Target, a probable 6-oxopurine nucleoside phosphorylase from Pseudomonadota: MLALIGGSGFTGNDVIEDCEEIEITTPWGAPSAPLVFGRLGGRSIVFLRRHGVKHEFAPHRVPYRANIWALQKAGVEGVIAVGTVGGVAPDMGPGRIAVPDQLLDYTWGREVTYYDDFGTAGMKHVDMTWPFDRALSARLVEAAERLGVGVRTTGVYACTQGPRLETAAEVRRMCRDGADMIGMTLYPECALARELDLPYAGICVSVNHAAGMGDCADEIDFASLESSLARAVRGVVDIVRETVRADAQKGGAE

Starting binder, a 120-residue nanobody: EVQLVESGGGVVQPGGSLRLSCAASGFTLEDYIMYWYRQAAGIERELIASIIGKRFINYVDSVKGRFTISRDNSENTMYLQMNSLRAEDTGLYYCAALPKKGKTPVGMYWGQGTLVTVSS

Co-folded model of the target and the binder:
Amino acid sequence: MLALIGGSGFTGNDVIEDCEEIEITTPWGAPSAPLVFGRLGGRSIVFLRRHGVKHEFAPHRVPYRANIWALQKAGVEGVIAVGTVGGVAPDMGPGRIAVPDQLLDYTWGREVTYYDDFGTAGMKHVDMTWPFDRALSARLVEAAERLGVGVRTTGVYACTQGPRLETAAEVRRMCRDGADMIGMTLYPECALARELDLPYAGICVSVNHAAGMGDCADEIDFASLESSLARAVRGVVDIVRETVRADAQKGGAE
Amino acid sequence: EVQLVESGGGVVQPGGSLRLSCAASGFTLEDYIMYWYRQAAGIERELIASIIGKRFINYVDSVKGRFTISRDNSENTMYLQMNSLRAEDTGLYYCAALPKKGKTPVGMYWGQGTLVTVSS
Repeated sequence: MLALIGGSGFTGNDVIEDCEEIEITTPWGAPSAPLVFGRLGGRSIVFLRRHGVKHEFAPHRVPYRANIWALQKAGVEGVIAVGTVGGVAPDMGPGRIAVPDQLLDYTWGREVTYYDDFGTAGMKHVDMTWPFDRALSARLVEAAERLGVGVRTTGVYACTQGPRLETAAEVRRMCRDGADMIGMTLYPECALARELDLPYAGICVSVNHAAGMGDCADEIDFASLESSLARAVRGVVDIVRETVRADAQKGGAE
Repeated sequence: EVQLVESGGGVVQPGGSLRLSCAASGFTLEDYIMYWYRQAAGIERELIASIIGKRFINYVDSVKGRFTISRDNSENTMYLQMNSLRAEDTGLYYCAALPKKGKTPVGMYWGQGTLVTVSS
């Protein structure tokens, strides 16, 4: 069984069938929203609204530790996280779907580990050479290929603090650092999942070029942003459904 | 006081069957996500099955088709029917519970375990 974490514009209510919402508690507080157990692509799935039911959590306030802990305890075998991004690379314009394989962290003050006891001998250093699970990421790419949907199969996801959008100067700095796309939420999710031995992959949709890039050279068009987000998220839903459906062909587990 | 008590463990031959029980007290099973874990010697506990509501049951691949998780809400008891047992199913079997609702963060509640030995 896979988990799906929905981001901005991805509510999941009209995508997940035969739903049951389960409220849980964790040692790390309440998750962003109830876990939604349901079906997608003929398979059981767990869905979590990252920003809450009413979108009450800004990117820097999301209870990332509670969220990932709760999904692990739901018995999921992996997590697919949906993110919206601003495009930095020339091929990351509006509507572009990407499966990132690397990460740059520009956040601060987020709760980034389950192992933050000072002085414990059990301090845990997870290997983040590949911050996204390569096997699960390959499944997303293969699903996109079966659907005839072009996706960017590599890329550096720069994670910023939010909630404000980036300045053009910040975008230029991150471009020089090697960023291909900019979002606000896949970190610390990927690291927390790694600490719990839980495969984690991201699938991102570009809603605009980032500030100072492409069509946003002078300013961000917020009205176009909402329209582009809705359209792009539908493509991601199709890829995720196909990814989950194709797992059924391997013996029906999960 | 929340308590989970496993029973039904024992020694069986390969290909045999066992039914484990997890009796719960101090809470209603429907308010919790319920689990079976197992621990083989020298290995960490592994999740093998979970039940969430009436419709959402999960198994790991190694037990799928052989094991069946169920519950009886009138007896406040969860079951694990284990068929076609193999030597690698030998281990200590735990039930566990995760609260669906609560005012404070809590972790998993654990039973003390019941031993299953599959040997010829």

The site spans target strands carrying Glu20, Ile22 and Phe37, a loop from Glu23 to Gly29, and a helix bearing Trp69, Lys73 and Ala74. The nanobody's CDR2 lies against the strands, CDR3 meets the loop and helix, and CDR1 touches Ile22, Ile24 and Lys73. Numbering is sequential along each chain and follows no antibody scheme.

All structures and binding outcomes here are computed, not measured. Each step mutates the reference, the best design so far, and is compared with it. Mutations carry forward only when a variant becomes the reference.

## Step 1: Positions 56 and 102

What happens on mutating Phe56 to Trp and Gly102 to Ser? In CDR2, Phe56 rests against the target's Glu20, Phe37 and Gly38, while Gly102 in CDR3 grazes its Thr25.

The variant is predicted to bind far better and becomes the reference. Trp56 stays against Phe37 and Gly38 and hydrogen-bonds to Glu20, which also gains a salt bridge from binder Arg55. The backbones of binder Ser102 and Pro99 now bond to Thr25. Both patches may contribute, and neither mutation can take sole credit.

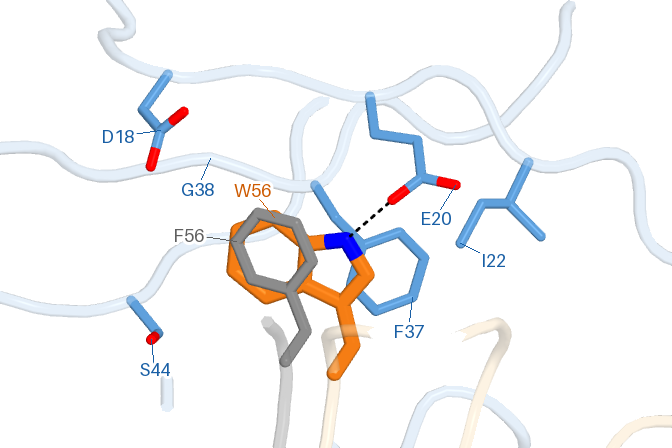
Phe56 to Trp, with the old side chain gray, the new one orange, and target residues including Glu20, Phe37 and Gly38 blue. Each close-up shows one of several predicted models, with close polar atoms joined by dashes; the text counts only contacts that most of the models share.

## Step 2: Position 102

Binder Ser102 touches target Thr25 and hydrogen-bonds to it through the backbone. How does Ser102 to His fare?

It brings a large predicted loss. His102 hardly reaches Thr25, and the bond between the backbones of binder Pro99 and Thr25 disappears, although binder Val106 gains contact with the target loop. The ring may be too bulky for the loops to sit closely.

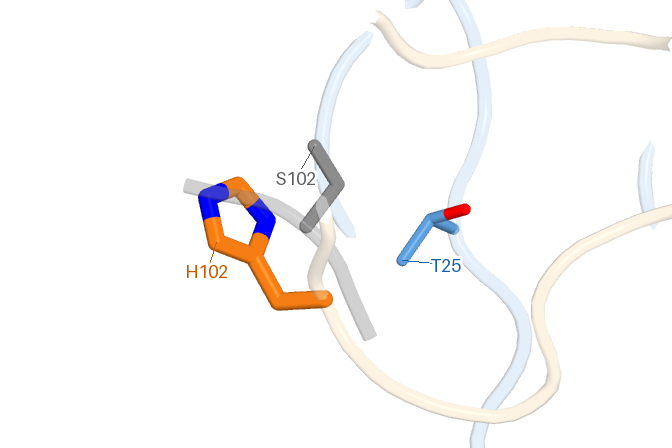
Ser102 to His beside target Thr25.

## Step 3: Position 102

What does Ser102 to Leu, a hydrophobic replacement, do at the same contact with target Thr25?

This variant is also predicted to bind far worse. Leu102 only brushes Thr25, and binder Pro99 loses the same backbone bond. Similar damage from two chemically different side chains suggests that bulk near the backbone is the difficulty.

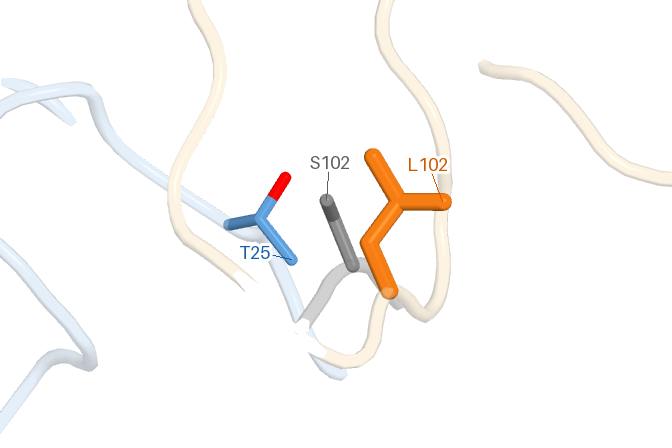
Ser102 to Leu beside target Thr25.

## Step 4: Position 56

Binder Trp56 covers the target's Phe37 and Gly38 and bonds to its acidic Glu20. What follows from Trp56 to Arg?

The result is a predicted loss. Arg56 forms a salt bridge with Glu20 and bonds to the target backbone at Asp18 and Phe37, but neighboring binder Arg55 loses its salt bridges to Asp18 and Glu20. The arginines probably compete for one acidic patch, and the broad aromatic surface is gone.

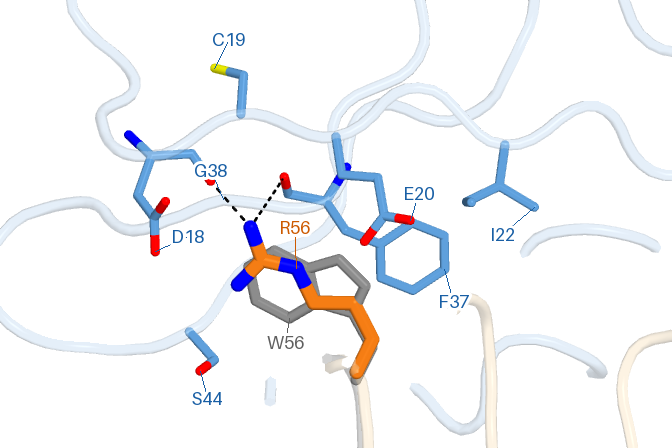
Trp56 to Arg among target Asp18, Glu20 and Phe37.

## Step 5: Position 108

In CDR3, Met108 lies against Trp69 and Lys73 of the target helix. What is the effect of Met108 to Tyr?

The nanobody is predicted to bind worse. Tyr108 bonds to the Lys73 backbone but leaves Trp69, and the binder shifts, its Ile33 trading target Ile24 for Ile22 and Phe37. A rigid ring may fit here less easily than flexible methionine.

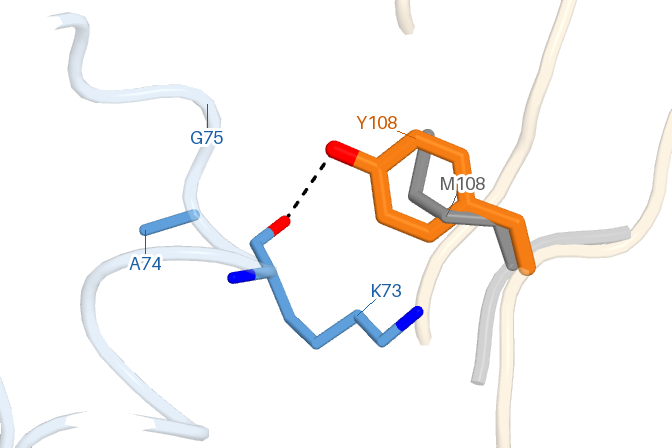
Met108 to Tyr near target Lys73, Ala74 and Gly75, with the old binder laid onto the new pose.

## Step 6: Position 102

How does Ser102 to Gln, which lengthens the polar residue bonded to target Thr25, affect the design?

It gives a predicted loss. Gln102 keeps serine's contacts, but binder Pro99 loses a hydrogen bond to Thr25, and binder Arg55 its salt bridge to target Glu20. Glutamine branches farther out than histidine or leucine, perhaps explaining its milder cost.

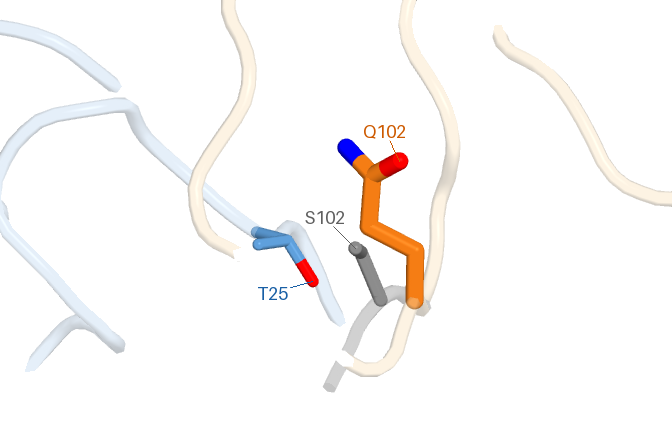
Ser102 to Gln beside target Thr25.

## Step 7: Position 52

Ile52 in CDR2 sits on a hydrophobic patch made of target Ile22, Phe37 and Ala74. What comes of Ile52 to Phe?

The variant is predicted to bind better and becomes the reference. Phe52 touches the same residues, and its larger ring plausibly fills the space more fully. Elsewhere, binder Val106 gains a backbone bond with target Thr26, while binder Leu98 loses contact with target Lys73.

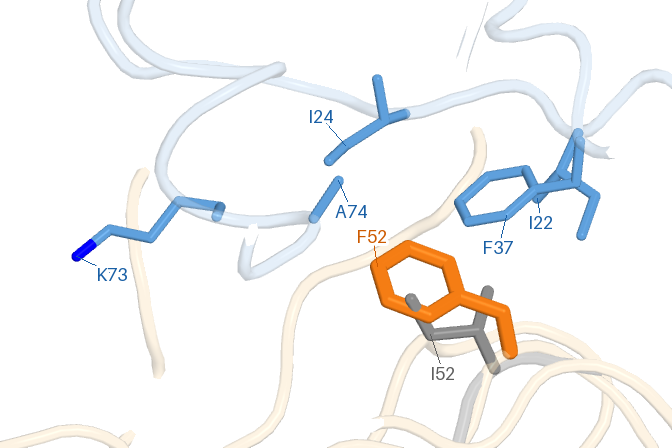
Ile52 to Phe among target Ile22, Phe37 and Ala74.

## Step 8: Position 107

Gly107 in CDR3 makes only glancing contact with target Pro27 and Trp69. With target Lys73 nearby, what does Gly107 to Asp do?

Predicted binding worsens. Asp107 merely skims Trp69 and Lys73 and forms no salt bridge. The contacts do not explain the loss, though an unpaired charge or reduced backbone freedom could.

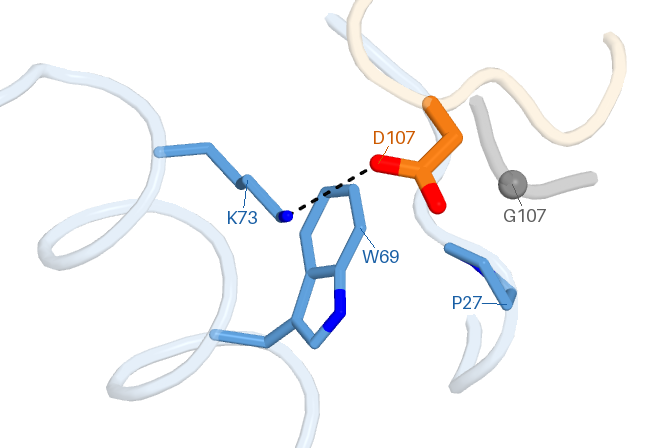
Gly107 to Asp near target Pro27, Trp69 and Lys73.

## Step 9: Positions 101 and 108

Binder Lys101 forms a salt bridge with target Glu23, and binder Met108 now lightly touches target Trp69. What if Lys101 to Leu is combined with Met108 to His?

The predicted loss is large, and the nanobody cannot be placed reliably on the target. Leucine cannot supply the salt bridge, which is one plausible cause, but the histidine's effect cannot be separated from it.

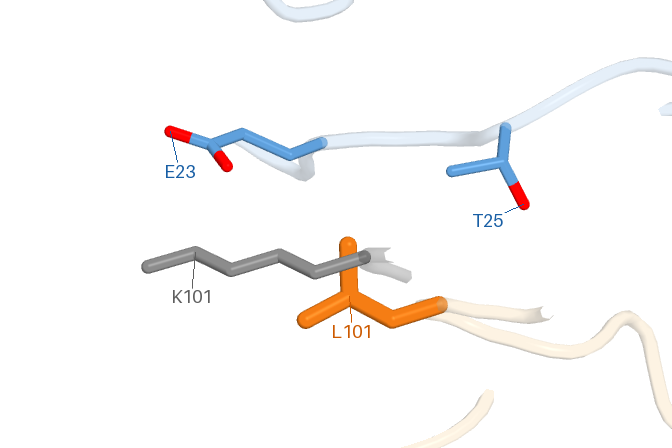
Lys101 to Leu near target Glu23 and Thr25.

## Step 10: Position 107

How does Gly107 to Ser, a small neutral addition at the edge of target Pro27 and Trp69, turn out?

It is predicted to bind far worse. Ser107 finds no lasting contact, the binder shifts, and its Arg55 loses the salt bridge to target Glu20. Since serine and aspartate both cost something, CDR3 may need a backbone shape that glycine adopts most easily.

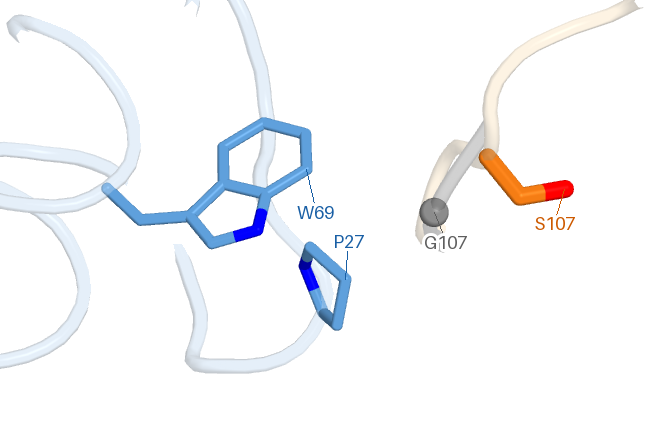
Gly107 to Ser near target Pro27 and Trp69.

## Step 11: Position 52

Binder Phe52 nestles against target Ile22, Phe37 and Ala74. What is expected of Phe52 to Arg?

A large predicted loss follows, with no dependable bound arrangement to inspect. A charged group on this hydrophobic patch would probably shed water without finding a compensating partner.

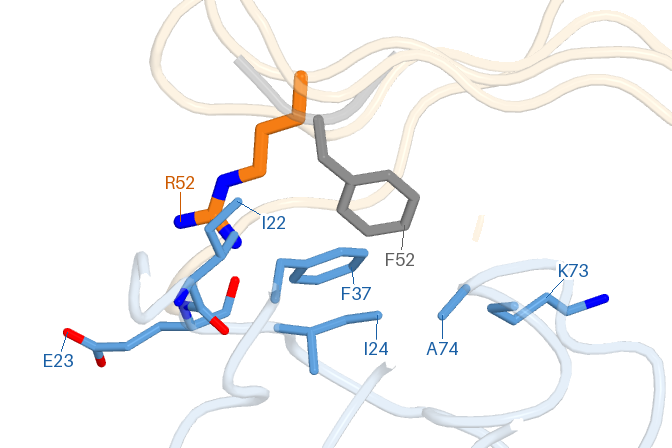
Phe52 to Arg near target Ile22, Phe37 and Ala74, with the variant laid onto the earlier design's pose.

## Step 12: Positions 99 and 107

The backbone of binder Pro99 bonds to target Thr25, while binder Gly107 grazes target Pro27 and Trp69. What do Pro99 to Asn and Gly107 to Leu do together?

The pair is predicted to bind far worse, and its placement is too uncertain to assign contacts. Losing proline's rigidity may unsettle CDR3, but the earlier mutations at 107 suggest that replacing glycine could be enough.

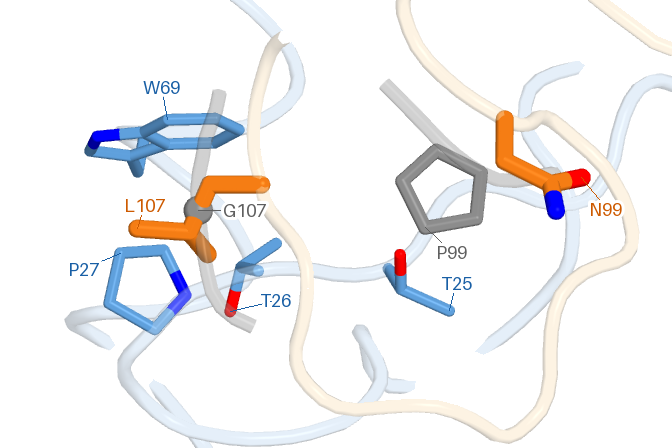
Pro99 to Asn and Gly107 to Leu near target Thr25, Pro27 and Trp69.

## Step 13: Position 105

Pro105 in CDR3 leans on Pro27 and Gly29 of the target loop. How does Pro105 to Leu compare?

The mutation causes a large predicted loss and leaves no trustworthy model of the complex. Leucine is also nonpolar, so proline's compact shape or its restraint on the backbone is probably what matters.

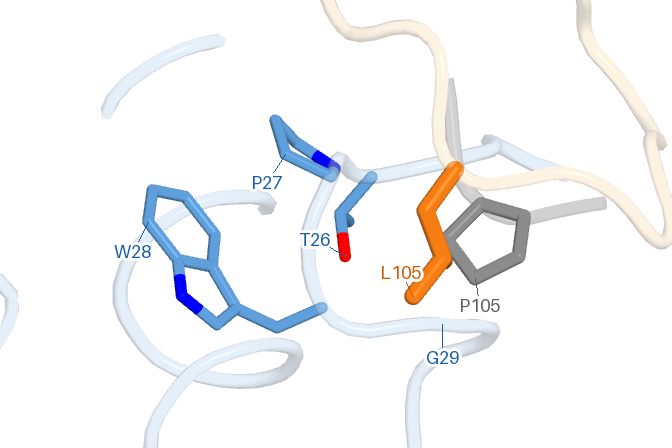
Pro105 to Leu near target Pro27, Trp28 and Gly29, with the variant laid onto the earlier design's pose.

## Step 14: Position 50

Ser50 in CDR2 just reaches target Ala74. What results from Ser50 to Asp?

The design is predicted to bind far worse. Asp50 makes only faint contact with target Ala74 and Gly75, which does little to explain the outcome. A carboxylate may be costly so near the hydrophobic patch.

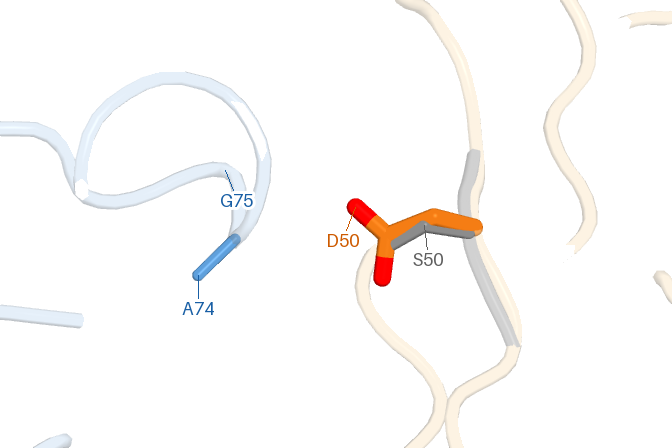
Ser50 to Asp beside target Ala74 and Gly75.

## Step 15: Positions 52 and 56

Binder Phe52 touches target Ile22, Phe37 and Ala74, and binder Trp56 meets target Glu20, Phe37 and Gly38. What happens when Phe52 to Ile and Trp56 to Phe restore the starting residues?

The reversal is a predicted loss. Both positions keep their neighbors, but the hydrogen bond from 56 to Glu20 goes, as do bonds from binder Pro99 and Lys100 to target Thr25. This agrees with step 7, though it does not isolate tryptophan's contribution.

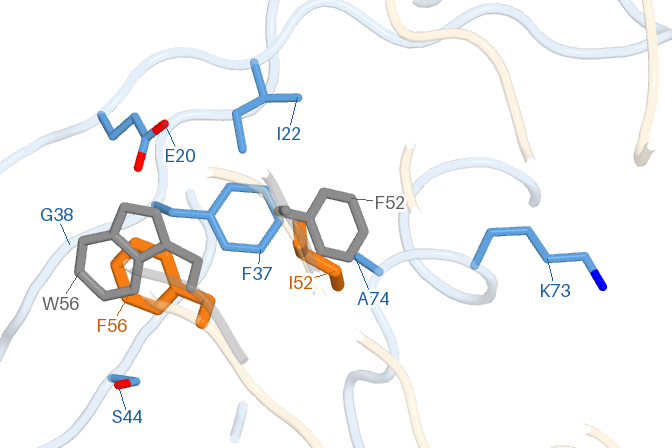
Phe52 to Ile and Trp56 to Phe among target Glu20, Ile22, Phe37 and Ala74.

## Step 16: Position 53

Gly53 in CDR2 has no consistent contact with the target. What does Gly53 to Ser change?

It yields a predicted gain, and the variant becomes the reference. Ser53 hydrogen-bonds to target Glu20, while binder Phe52 loses contact with target Ile22. A small hydroxyl donor suits a carboxylate, and the new bond likely outweighs the lost contact.

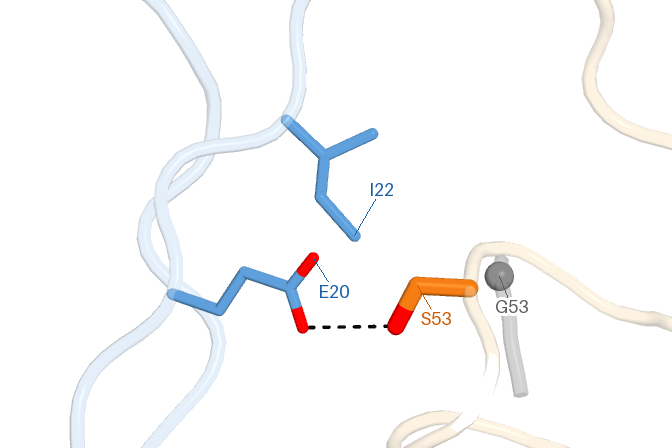
Gly53 to Ser near target Glu20 and Ile22.

## Step 17: Position 52

Binder Phe52 now rests against target Phe37 and Ala74. What does adding a hydroxyl through Phe52 to Tyr do?

Predicted binding is about the same, so the reference keeps Phe52. Tyr52 retains both contacts, touches target Lys73, and bonds to the backbones of Lys73 and Ala74. Those bonds may only repay the cost of taking the hydroxyl out of water.

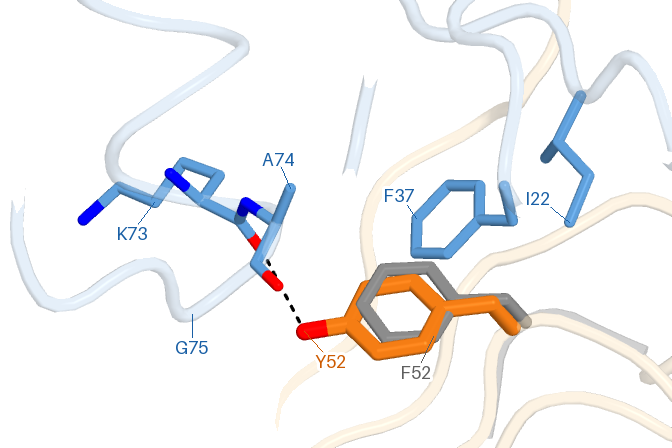
Phe52 to Tyr among target Phe37, Lys73 and Ala74.

## What the target wants

The best design carries Ile52 to Phe, Gly53 to Ser, Phe56 to Trp and Gly102 to Ser. It is predicted to bind far better than the start, with a confidently modelled interface.

Its sequence: EVQLVESGGGVVQPGGSLRLSCAASGFTLEDYIMYWYRQAAGIERELIASIFSKRWINYVDSVKGRFTISRDNSENTMYLQMNSLRAEDTGLYYCAALPKKSKTPVGMYWGQGTLVTVSS

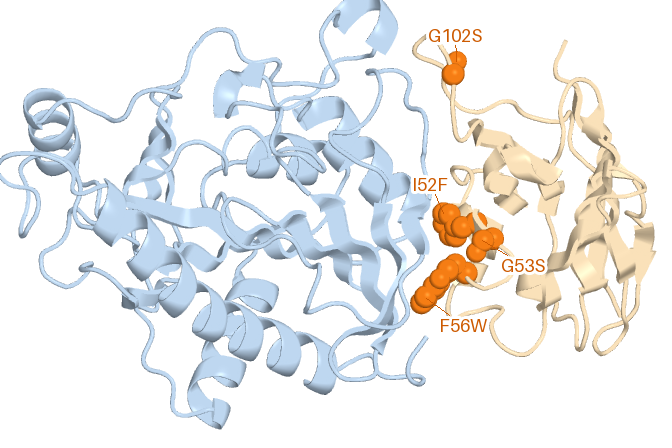
The final complex, with the target pale blue, the binder pale orange, and side chains that differ from the start as orange spheres.

In CDR2, the predictions favor an aromatic ring at 52, Phe or Tyr, against target Phe37 and Ala74, and tryptophan over arginine at 56. The target's acidic edge is served by binder Ser53, a small donor to Glu20, and Arg55, which pairs with Asp18 and Glu20.

In CDR3, they favor preserving a shape that lets the backbone at 99, 100, 102 and 106 bond to the target loop from Ile24 to Thr26. That means a small serine at 102, proline at 105 and glycine at 107. Binder Pro99 and Lys101, the partner of target Glu23, seem worth keeping, though neither is mutated alone. Binder Tyr35, Leu98 and a flexible Met108 cover the target helix.

The predictions disfavor arginine at binder position 52, aspartate at 50, larger side chains at 102 and tyrosine at 108. A new hydrogen bond or salt bridge should be weighed against the contacts it displaces, since several variants gain one without any predicted gain in binding.